# Reshaping a minibinder against histidinol-phosphatase

The target was histidinol-phosphatase from Marispirochaeta, an enzyme of histidine biosynthesis. The site lay mostly on its loops, facing a 94-residue helical minibinder.

Target sequence, possibly a single domain: MIPLTNYHTHNSLCDGTGELEEYLATARRKGFAALGFTSHAPLPFINDWTLAEADLETYCSRVRELQKNSDPELYLGLEIDYIPGRMGPAEERWKQYRFDYTIGSVHMIPVDGKAWSIDGPDDEFLHLYRNVYNRDGTAMAVEYYRLLEEMIHKGGFTILGHLDLIKKKNLKMHFLNEEAPRYTDAVLRVLDSLADSGIFMEINSGGLFRGATEGVYPSFSILQEARRRGIPLVINSDAHTPEALDFHFNEACDLARKAGYRRTMMLLNGDWREIPLGEA

Starting binder: MSEEDKKLIQEVYEEAKELYPEVAEYIKELLAKDVIGGVEGEKKEAVKQLFKQMKVLFEDIKEYEKSGKKAEKFSRQGKEVLKLQRKKLDELLK

Co-folded model of the target and the binder:
Amino acid sequence: MIPLTNYHTHNSLCDGTGELEEYLATARRKGFAALGFTSHAPLPFINDWTLAEADLETYCSRVRELQKNSDPELYLGLEIDYIPGRMGPAEERWKQYRFDYTIGSVHMIPVDGKAWSIDGPDDEFLHLYRNVYNRDGTAMAVEYYRLLEEMIHKGGFTILGHLDLIKKKNLKMHFLNEEAPRYTDAVLRVLDSLADSGIFMEINSGGLFRGATEGVYPSFSILQEARRRGIPLVINSDAHTPEALDFHFNEACDLARKAGYRRTMMLLNGDWREIPLGEA
Amino acid sequence: MSEEDKKLIQEVYEEAKELYPEVAEYIKELLAKDVIGGVEGEKKEAVKQLFKQMKVLFEDIKEYEKSGKKAEKFSRQGKEVLKLQRKKLDELLK
Repeated sequence: MIPLTNYHTHNSLCDGTGELEEYLATARRKGFAALGFTSHAPLPFINDWTLAEADLETYCSRVRELQKNSDPELYLGLEIDYIPGRMGPAEERWKQYRFDYTIGSVHMIPVDGKAWSIDGPDDEFLHLYRNVYNRDGTAMAVEYYRLLEEMIHKGGFTILGHLDLIKKKNLKMHFLNEEAPRYTDAVLRVLDSLADSGIFMEINSGGLFRGATEGVYPSFSILQEARRRGIPLVINSDAHTPEALDFHFNEACDLARKAGYRRTMMLLNGDWREIPLGEA
Repeated sequence: MSEEDKKLIQEVYEEAKELYPEVAEYIKELLAKDVIGGVEGEKKEAVKQLFKQMKVLFEDIKEYEKSGKKAEKFSRQGKEVLKLQRKKLDELLK
């Protein structure tokens, strides 16, 4: 039986609901082997969904206190946005907190001093799509993947968050053809960079939980290409409520097996380990 | 500096007078000493982007105040962000 784990979670200190203690208690009741917190890092602009700068130290100290003799094992992490020229996972400032691991993510494309969300408000997404990219969804996605590639090359993080997040609004808006050669080429460049880096790719069920996508991040074809490249895989739900901690864990394991993965990565006893997926 | 750049900085200065008079005075002193005009190379583009970011920040603050949302919370967050932008500007102007 594969251990139940989740290393991509949020809580009431950022854009999730529920206290840190509620997540730990729920994970214990569900029989988790390990749990990690990865609240959103403070952004360099006004927002209502990340940790505030003033709360970062408190977040770290509260998680470290709970970690002492925790059952399940508890780990301190952070989800850090990459915004070229403004912030990213490789910055020296993050080292003082001694995170057990970090997630690097691209949620925004910067244009003219503003970072425009690709997965948040529809009007920000539509500004990018219509006004910046002239309804060329492939060009917009290629830039998204270029930012991921740039973040990977700078390094400084453990897990690449929701690799194909750019697809999130496609079920609703039909702006993107994932089979376009330029799109596929951009994805493969990211996967080549990821394979060279040692950074893990996650399966992330957050889009499914929210009803935004019909599948997990990444799409199955991307998962197969990642397996062919030997990219280490970790299984997460991007939980924003305690009840979501184990969402689609078994289904994600099944997807990993179907893509040809025999092992997944887990942080256990202080080390990242290859854990057999076993048979369904 | 281009006329476009000068217009941007002047706009940021005018908005700072309304929201943060001490920042407006800081920008005014930088303009009077022509410190910004002496910046060369890749730092020039970084300074320009920083003023664009300040303009966006001021627009965000005004928008949140108009909406009647948690204006005091966002005003404090805005001050924290502006402090970081000023620090980065000082570093670029060394």

All structures and binding effects here were computed, and none has been tested experimentally.

At the start, binder helices 3 and 4 formed the interface. Binder L57, Y64, F74 and Q77 gathered around target I46, while binder V81 rested on target P44 and F45. Binder K52, Q53 and V56 met a second loop, target D112 to K114.

Each design added swaps to the template, meaning the best binder so far.

## 1. Q53→F/Q77→E

Q53→F/Q77→E likely made a far poorer binder than the template. Binder Q53 had rested against target R86 and G113, and binder Q77 had hydrogen-bonded to the backbone of target N47. The variant could not be placed reliably. Glutamate lacks glutamine's hydrogen-bond donor, which may have mattered, but either swap could have been responsible.

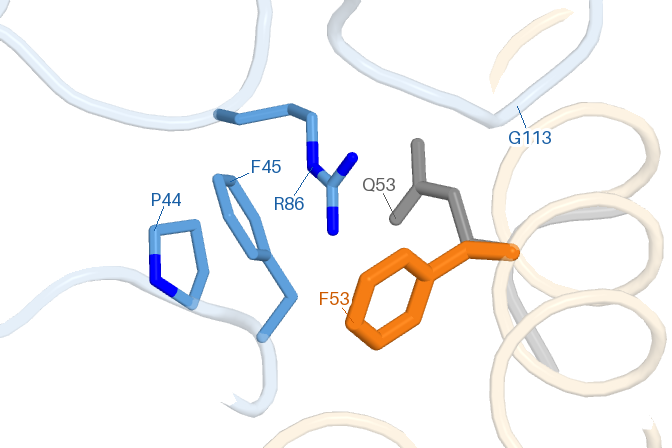
Q53→F overlaid on the template's pose near target P44, F45, R86 and G113, with the old side chain gray, the new one orange and the target blue. Throughout, dashed lines are the polar contacts of just the one model drawn; the text follows the consensus of the predictions, so the two can differ.

## 2. V81→W

The predicted affinity conferred by V81→W fell far behind the template's. The compact valine had fitted against target P44 and F45, whereas tryptophan left no convincing binding arrangement. Both are hydrophobic, so the large indole ring probably demanded too much room.

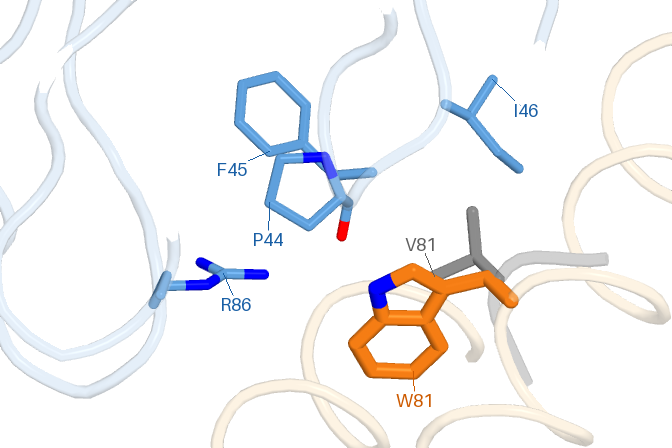
V81→W overlaid on the template's pose beside target P44, F45, I46 and R86.

## 3. K52→R/E80→W

Against the target, the K52→R/E80→W variant was predicted to perform about as well as the template. Binder K52 had formed a salt bridge with target D112, but arginine only grazed D112 and G113. Binder E80 had skimmed target E53 and A54, whereas tryptophan settled against E53. A loss and a gain may have cancelled, and neither swap was kept.

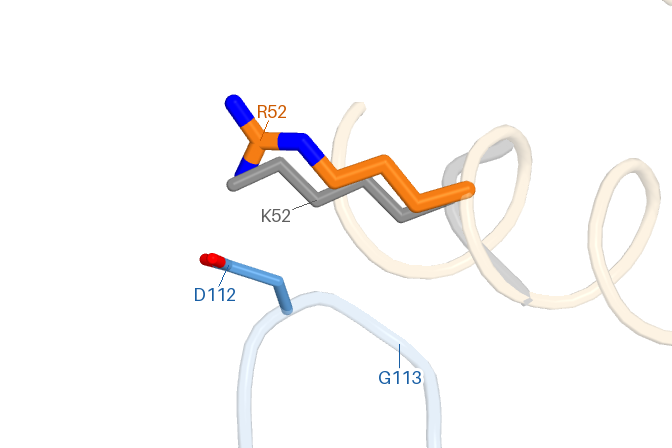
K52→R beside target D112 and G113.

## 4. K52→H/Q77→Y

Following K52→H/Q77→Y, modelled binding was sharply reduced. The original side chains had supplied the salt bridge to target D112 and the hydrogen bond to target N47, and the variant's placement was uncertain. Histidine is shorter than lysine and usually neutral, while tyrosine is bulkier than glutamine, so both were plausible culprits.

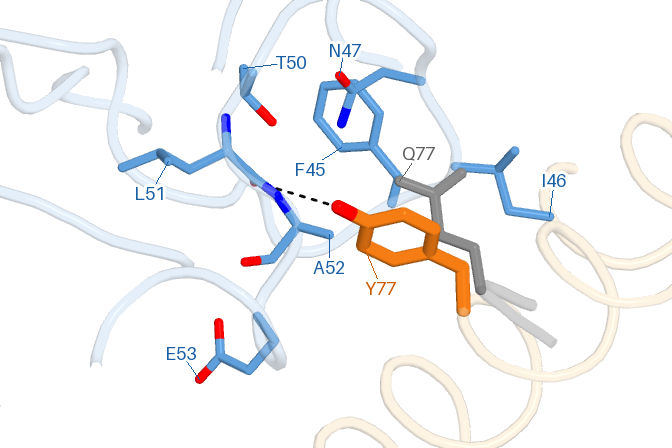
Q77→Y among target F45, I46, N47 and T50 to E53.

## 5. I61→T/E80→K

With I61→T/E80→K, the binder was likely much weaker than the template. Binder I61 had only brushed target I46, and binder E80 had been similarly marginal at target E53 and A54. No dependable complex emerged, and those faint contacts did not explain so large a loss.

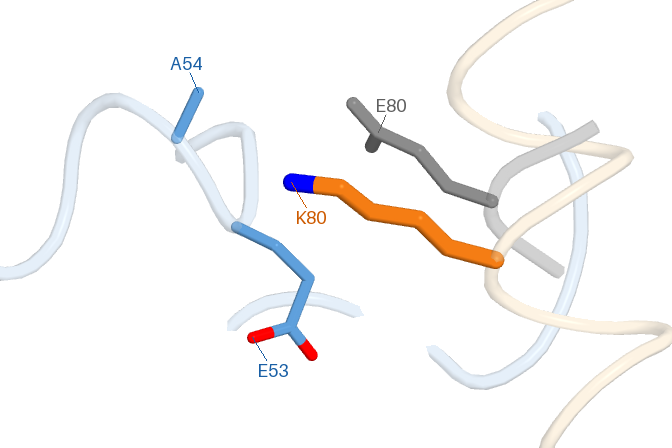
E80→K beside target E53 and A54.

## 6. Q77→I

The computed affinity with Q77→I trailed the template's. Glutamine had both leaned on target I46 and bonded to the backbone of target N47. Isoleucine's contacts could not be established, but its side chain cannot hydrogen-bond. This single swap suggested that hydrophobic contact alone was insufficient here.

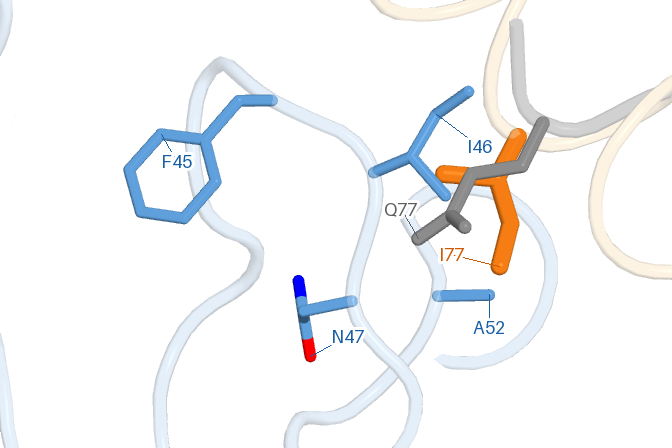
Q77→I near target F45, I46, N47 and A52.

## 7. K52→R

The K52→R variant was expected to perform worse against the target than the template. Arginine still touched target D112 but lost lysine's salt bridge, so geometry apparently mattered as well as charge. This also supported the idea that E80→W had offset a cost in design 3.

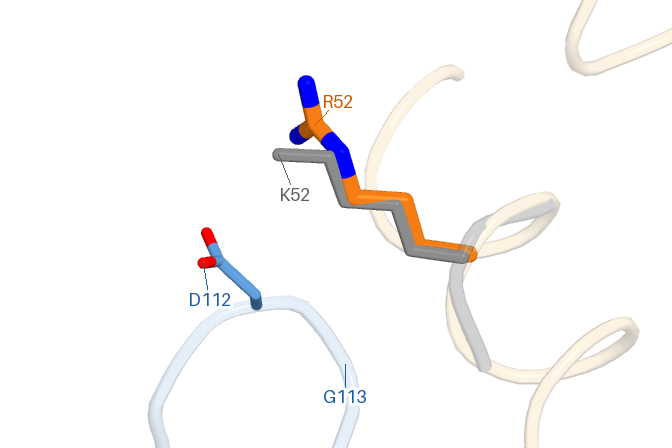
K52→R with target D112 and G113.

## 8. Q85→Y

Following Q85→Y, predicted binding was enhanced. Glutamine had made no lasting target contact. Tyrosine lay against target P44 and hydrogen-bonded to both its backbone and target R86. An aromatic ring suits proline's nonpolar face, and the hydroxyl probably reached partners that glutamine could not.

Elsewhere, binder D60 met target I46, binder L84 met target P44, and binder K69 formed a salt bridge with target D48. Binder F74 left target I46, and binder K88 lost its hydrogen bond to the backbone of target G85. This design became the template.

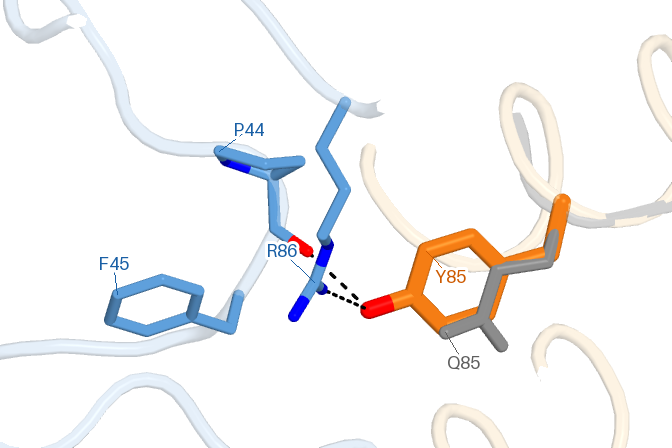
Q85→Y beside target P44, F45 and R86.

## 9. Y20→K/G78→L

Y20→K/G78→L likely gave a better binder than the new template. Binder G78 had hardly reached target I46, whereas leucine supplied a hydrophobic side chain that nestled against it. Position 20, in a binder loop, had no consistent target contact before or after. Leucine offered the more visible explanation, though the swaps were not separated. Both were carried forward.

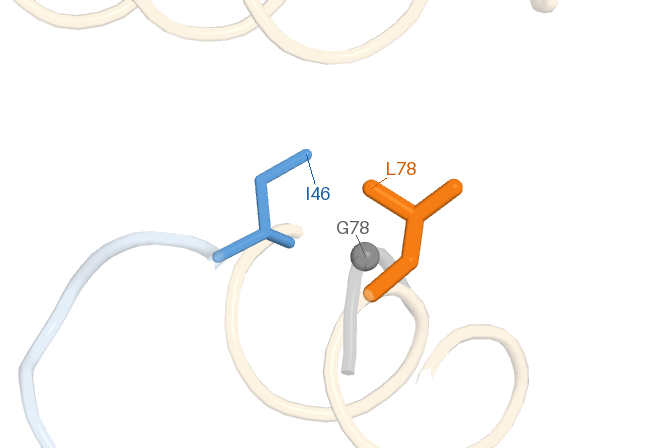
G78→L next to target I46.

## 10. D60→L

The affinity estimated for D60→L lagged far behind the template's. Aspartate had lain against target I46, but with leucine the binder had no trustworthy placement. That contact did not explain the loss, since leucine would ordinarily suit isoleucine. Aspartate's charge or smaller size may have mattered.

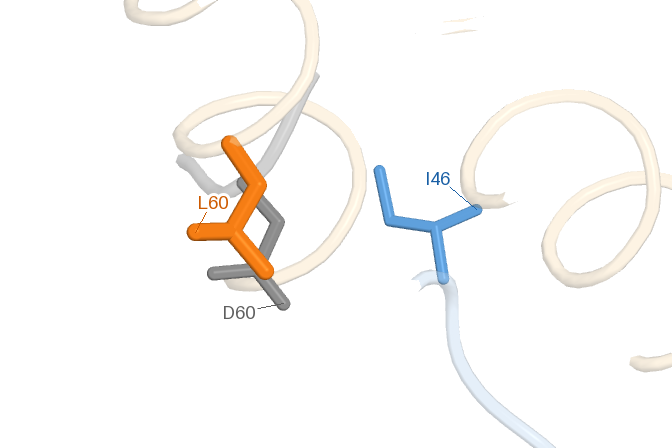
D60→L overlaid on the template's pose beside target I46.

## 11. K52→R/I61→A/L84→I

Against the target, the K52→R/I61→A/L84→I variant was predicted to fare worse than the template. Arginine again touched target D112 without a salt bridge, and binder position 61 stayed at the fringe of target I46. Binder position 84 traded its contact with target P44 for a glancing one with target E53.

Binder R76 also lost a salt bridge to target D55, and binder L78 came away from target I46. With so many losses, no single swap could take the blame.

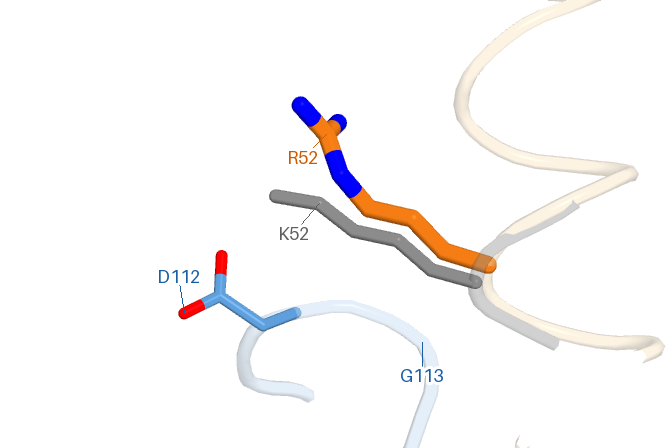
K52→R near target D112 and G113.

## 12. V56→I/R76→H/K88→L

Following V56→I/R76→H/K88→L, computed binding dropped steeply. Binder V56 had sat against target G113 and K114, binder R76 had paired with target D55, and binder K88 had grazed target G85 and R86. The new arrangement was too uncertain to read. Histidine would probably weaken the pairing with D55, but its effect was not isolated.

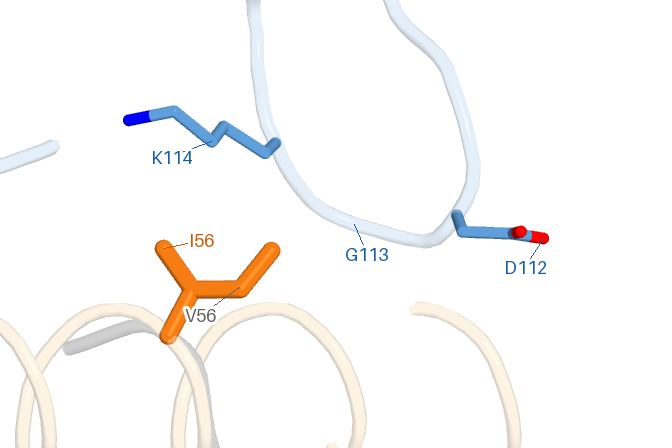
V56→I overlaid on the template's pose near target D112, G113 and K114.

## 13. V56→F

V56→F likely left the binder on par with the template. Phenylalanine lay against target G113 and K114, just as valine had. This position apparently had room for a ring but gained little from it, so valine stayed.

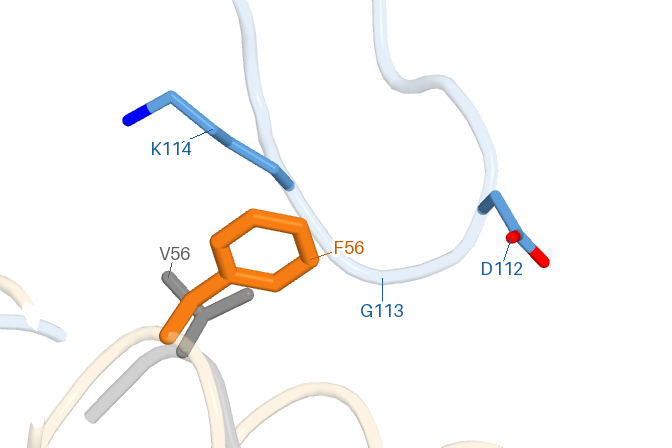
V56→F beside target D112, G113 and K114.

## 14. K52→H/Q77→S

The predicted affinity conferred by K52→H/Q77→S fell far short of the template's. As in design 4, the partners of target D112 and N47 changed together, and no reliable complex resulted. Serine can hydrogen-bond but may have been too short, while histidine may have forfeited the salt bridge.

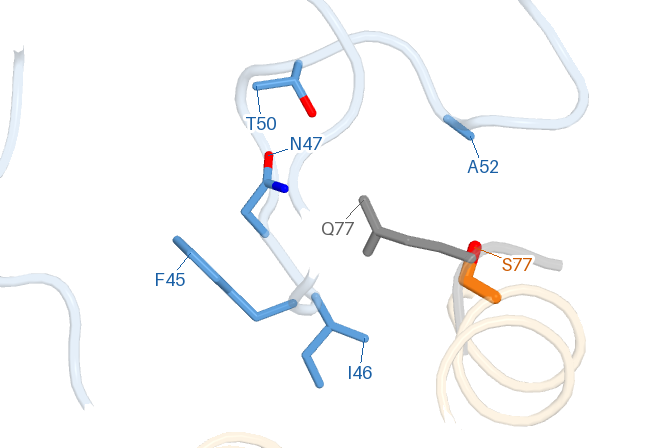
Q77→S overlaid on the template's pose among target F45, I46, N47, T50 and A52.

## 15. Q49→M/E63→K/K69→V

Against the target, the Q49→M/E63→K/K69→V variant was predicted to outperform the template. Binder Q49 had brushed target G113, and methionine lightly touched both D112 and G113. Binder position 63 had no persistent target contact either way, and valine at binder position 69 gave up the salt bridge to target D48. These contacts did not explain the gain. All three swaps were kept.

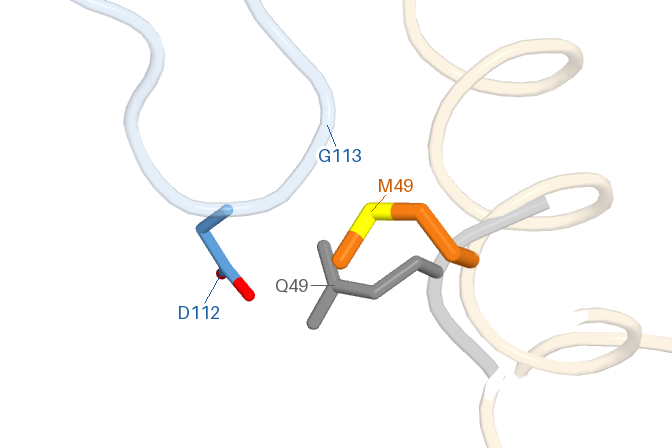
Q49→M near target D112 and G113.

## What this target wants from a binder

Design 15 was the best overall, with far better predicted binding than the start and a confidently modelled interface. It carried Y20→K/Q49→M/E63→K/K69→V/G78→L/Q85→Y.

Final binder: MSEEDKKLIQEVYEEAKELKPEVAEYIKELLAKDVIGGVEGEKKEAVKMLFKQMKVLFEDIKKYEKSGVKAEKFSRQLKEVLKLYRKKLDELLK

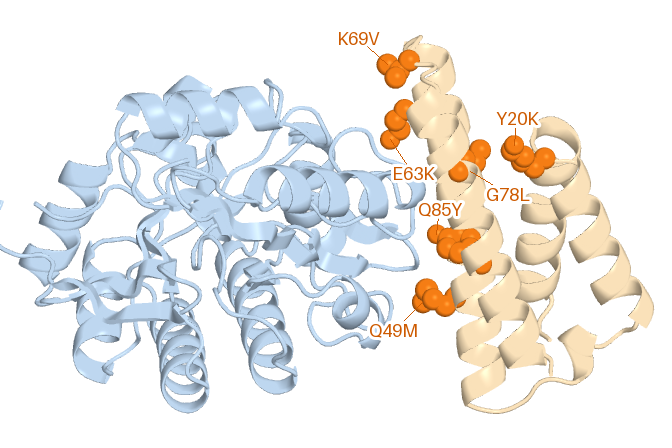
The final complex, with the target pale blue, the binder pale orange and the side chains that differ from the start as orange spheres.

The predictions favored close cover of target P44, F45 and I46. Binder L57, D60, Y64, Q77 and L78 surrounded I46, while compact V81 and L84 on the binder covered P44. Tyrosine at binder position 85, bonded to target P44 and R86, was the only swap predicted to help on its own.

They also favored specific polar partners on the binder: lysine at 52 for target D112, glutamine at 77 for the backbone of target N47 and, less certainly, arginine at 76 for target D55. Binder K73 bonded to the backbones of target L13 and T50, though it was never varied.

The predictions argued against tryptophan at binder position 81, leucine in place of D60, and every replacement tried for K52 or Q77, although E80→W appeared to compensate for K52→R. Overall, they favored adding side-chain reach where the binder made little contact, while preserving the close fits and key polar bonds already there.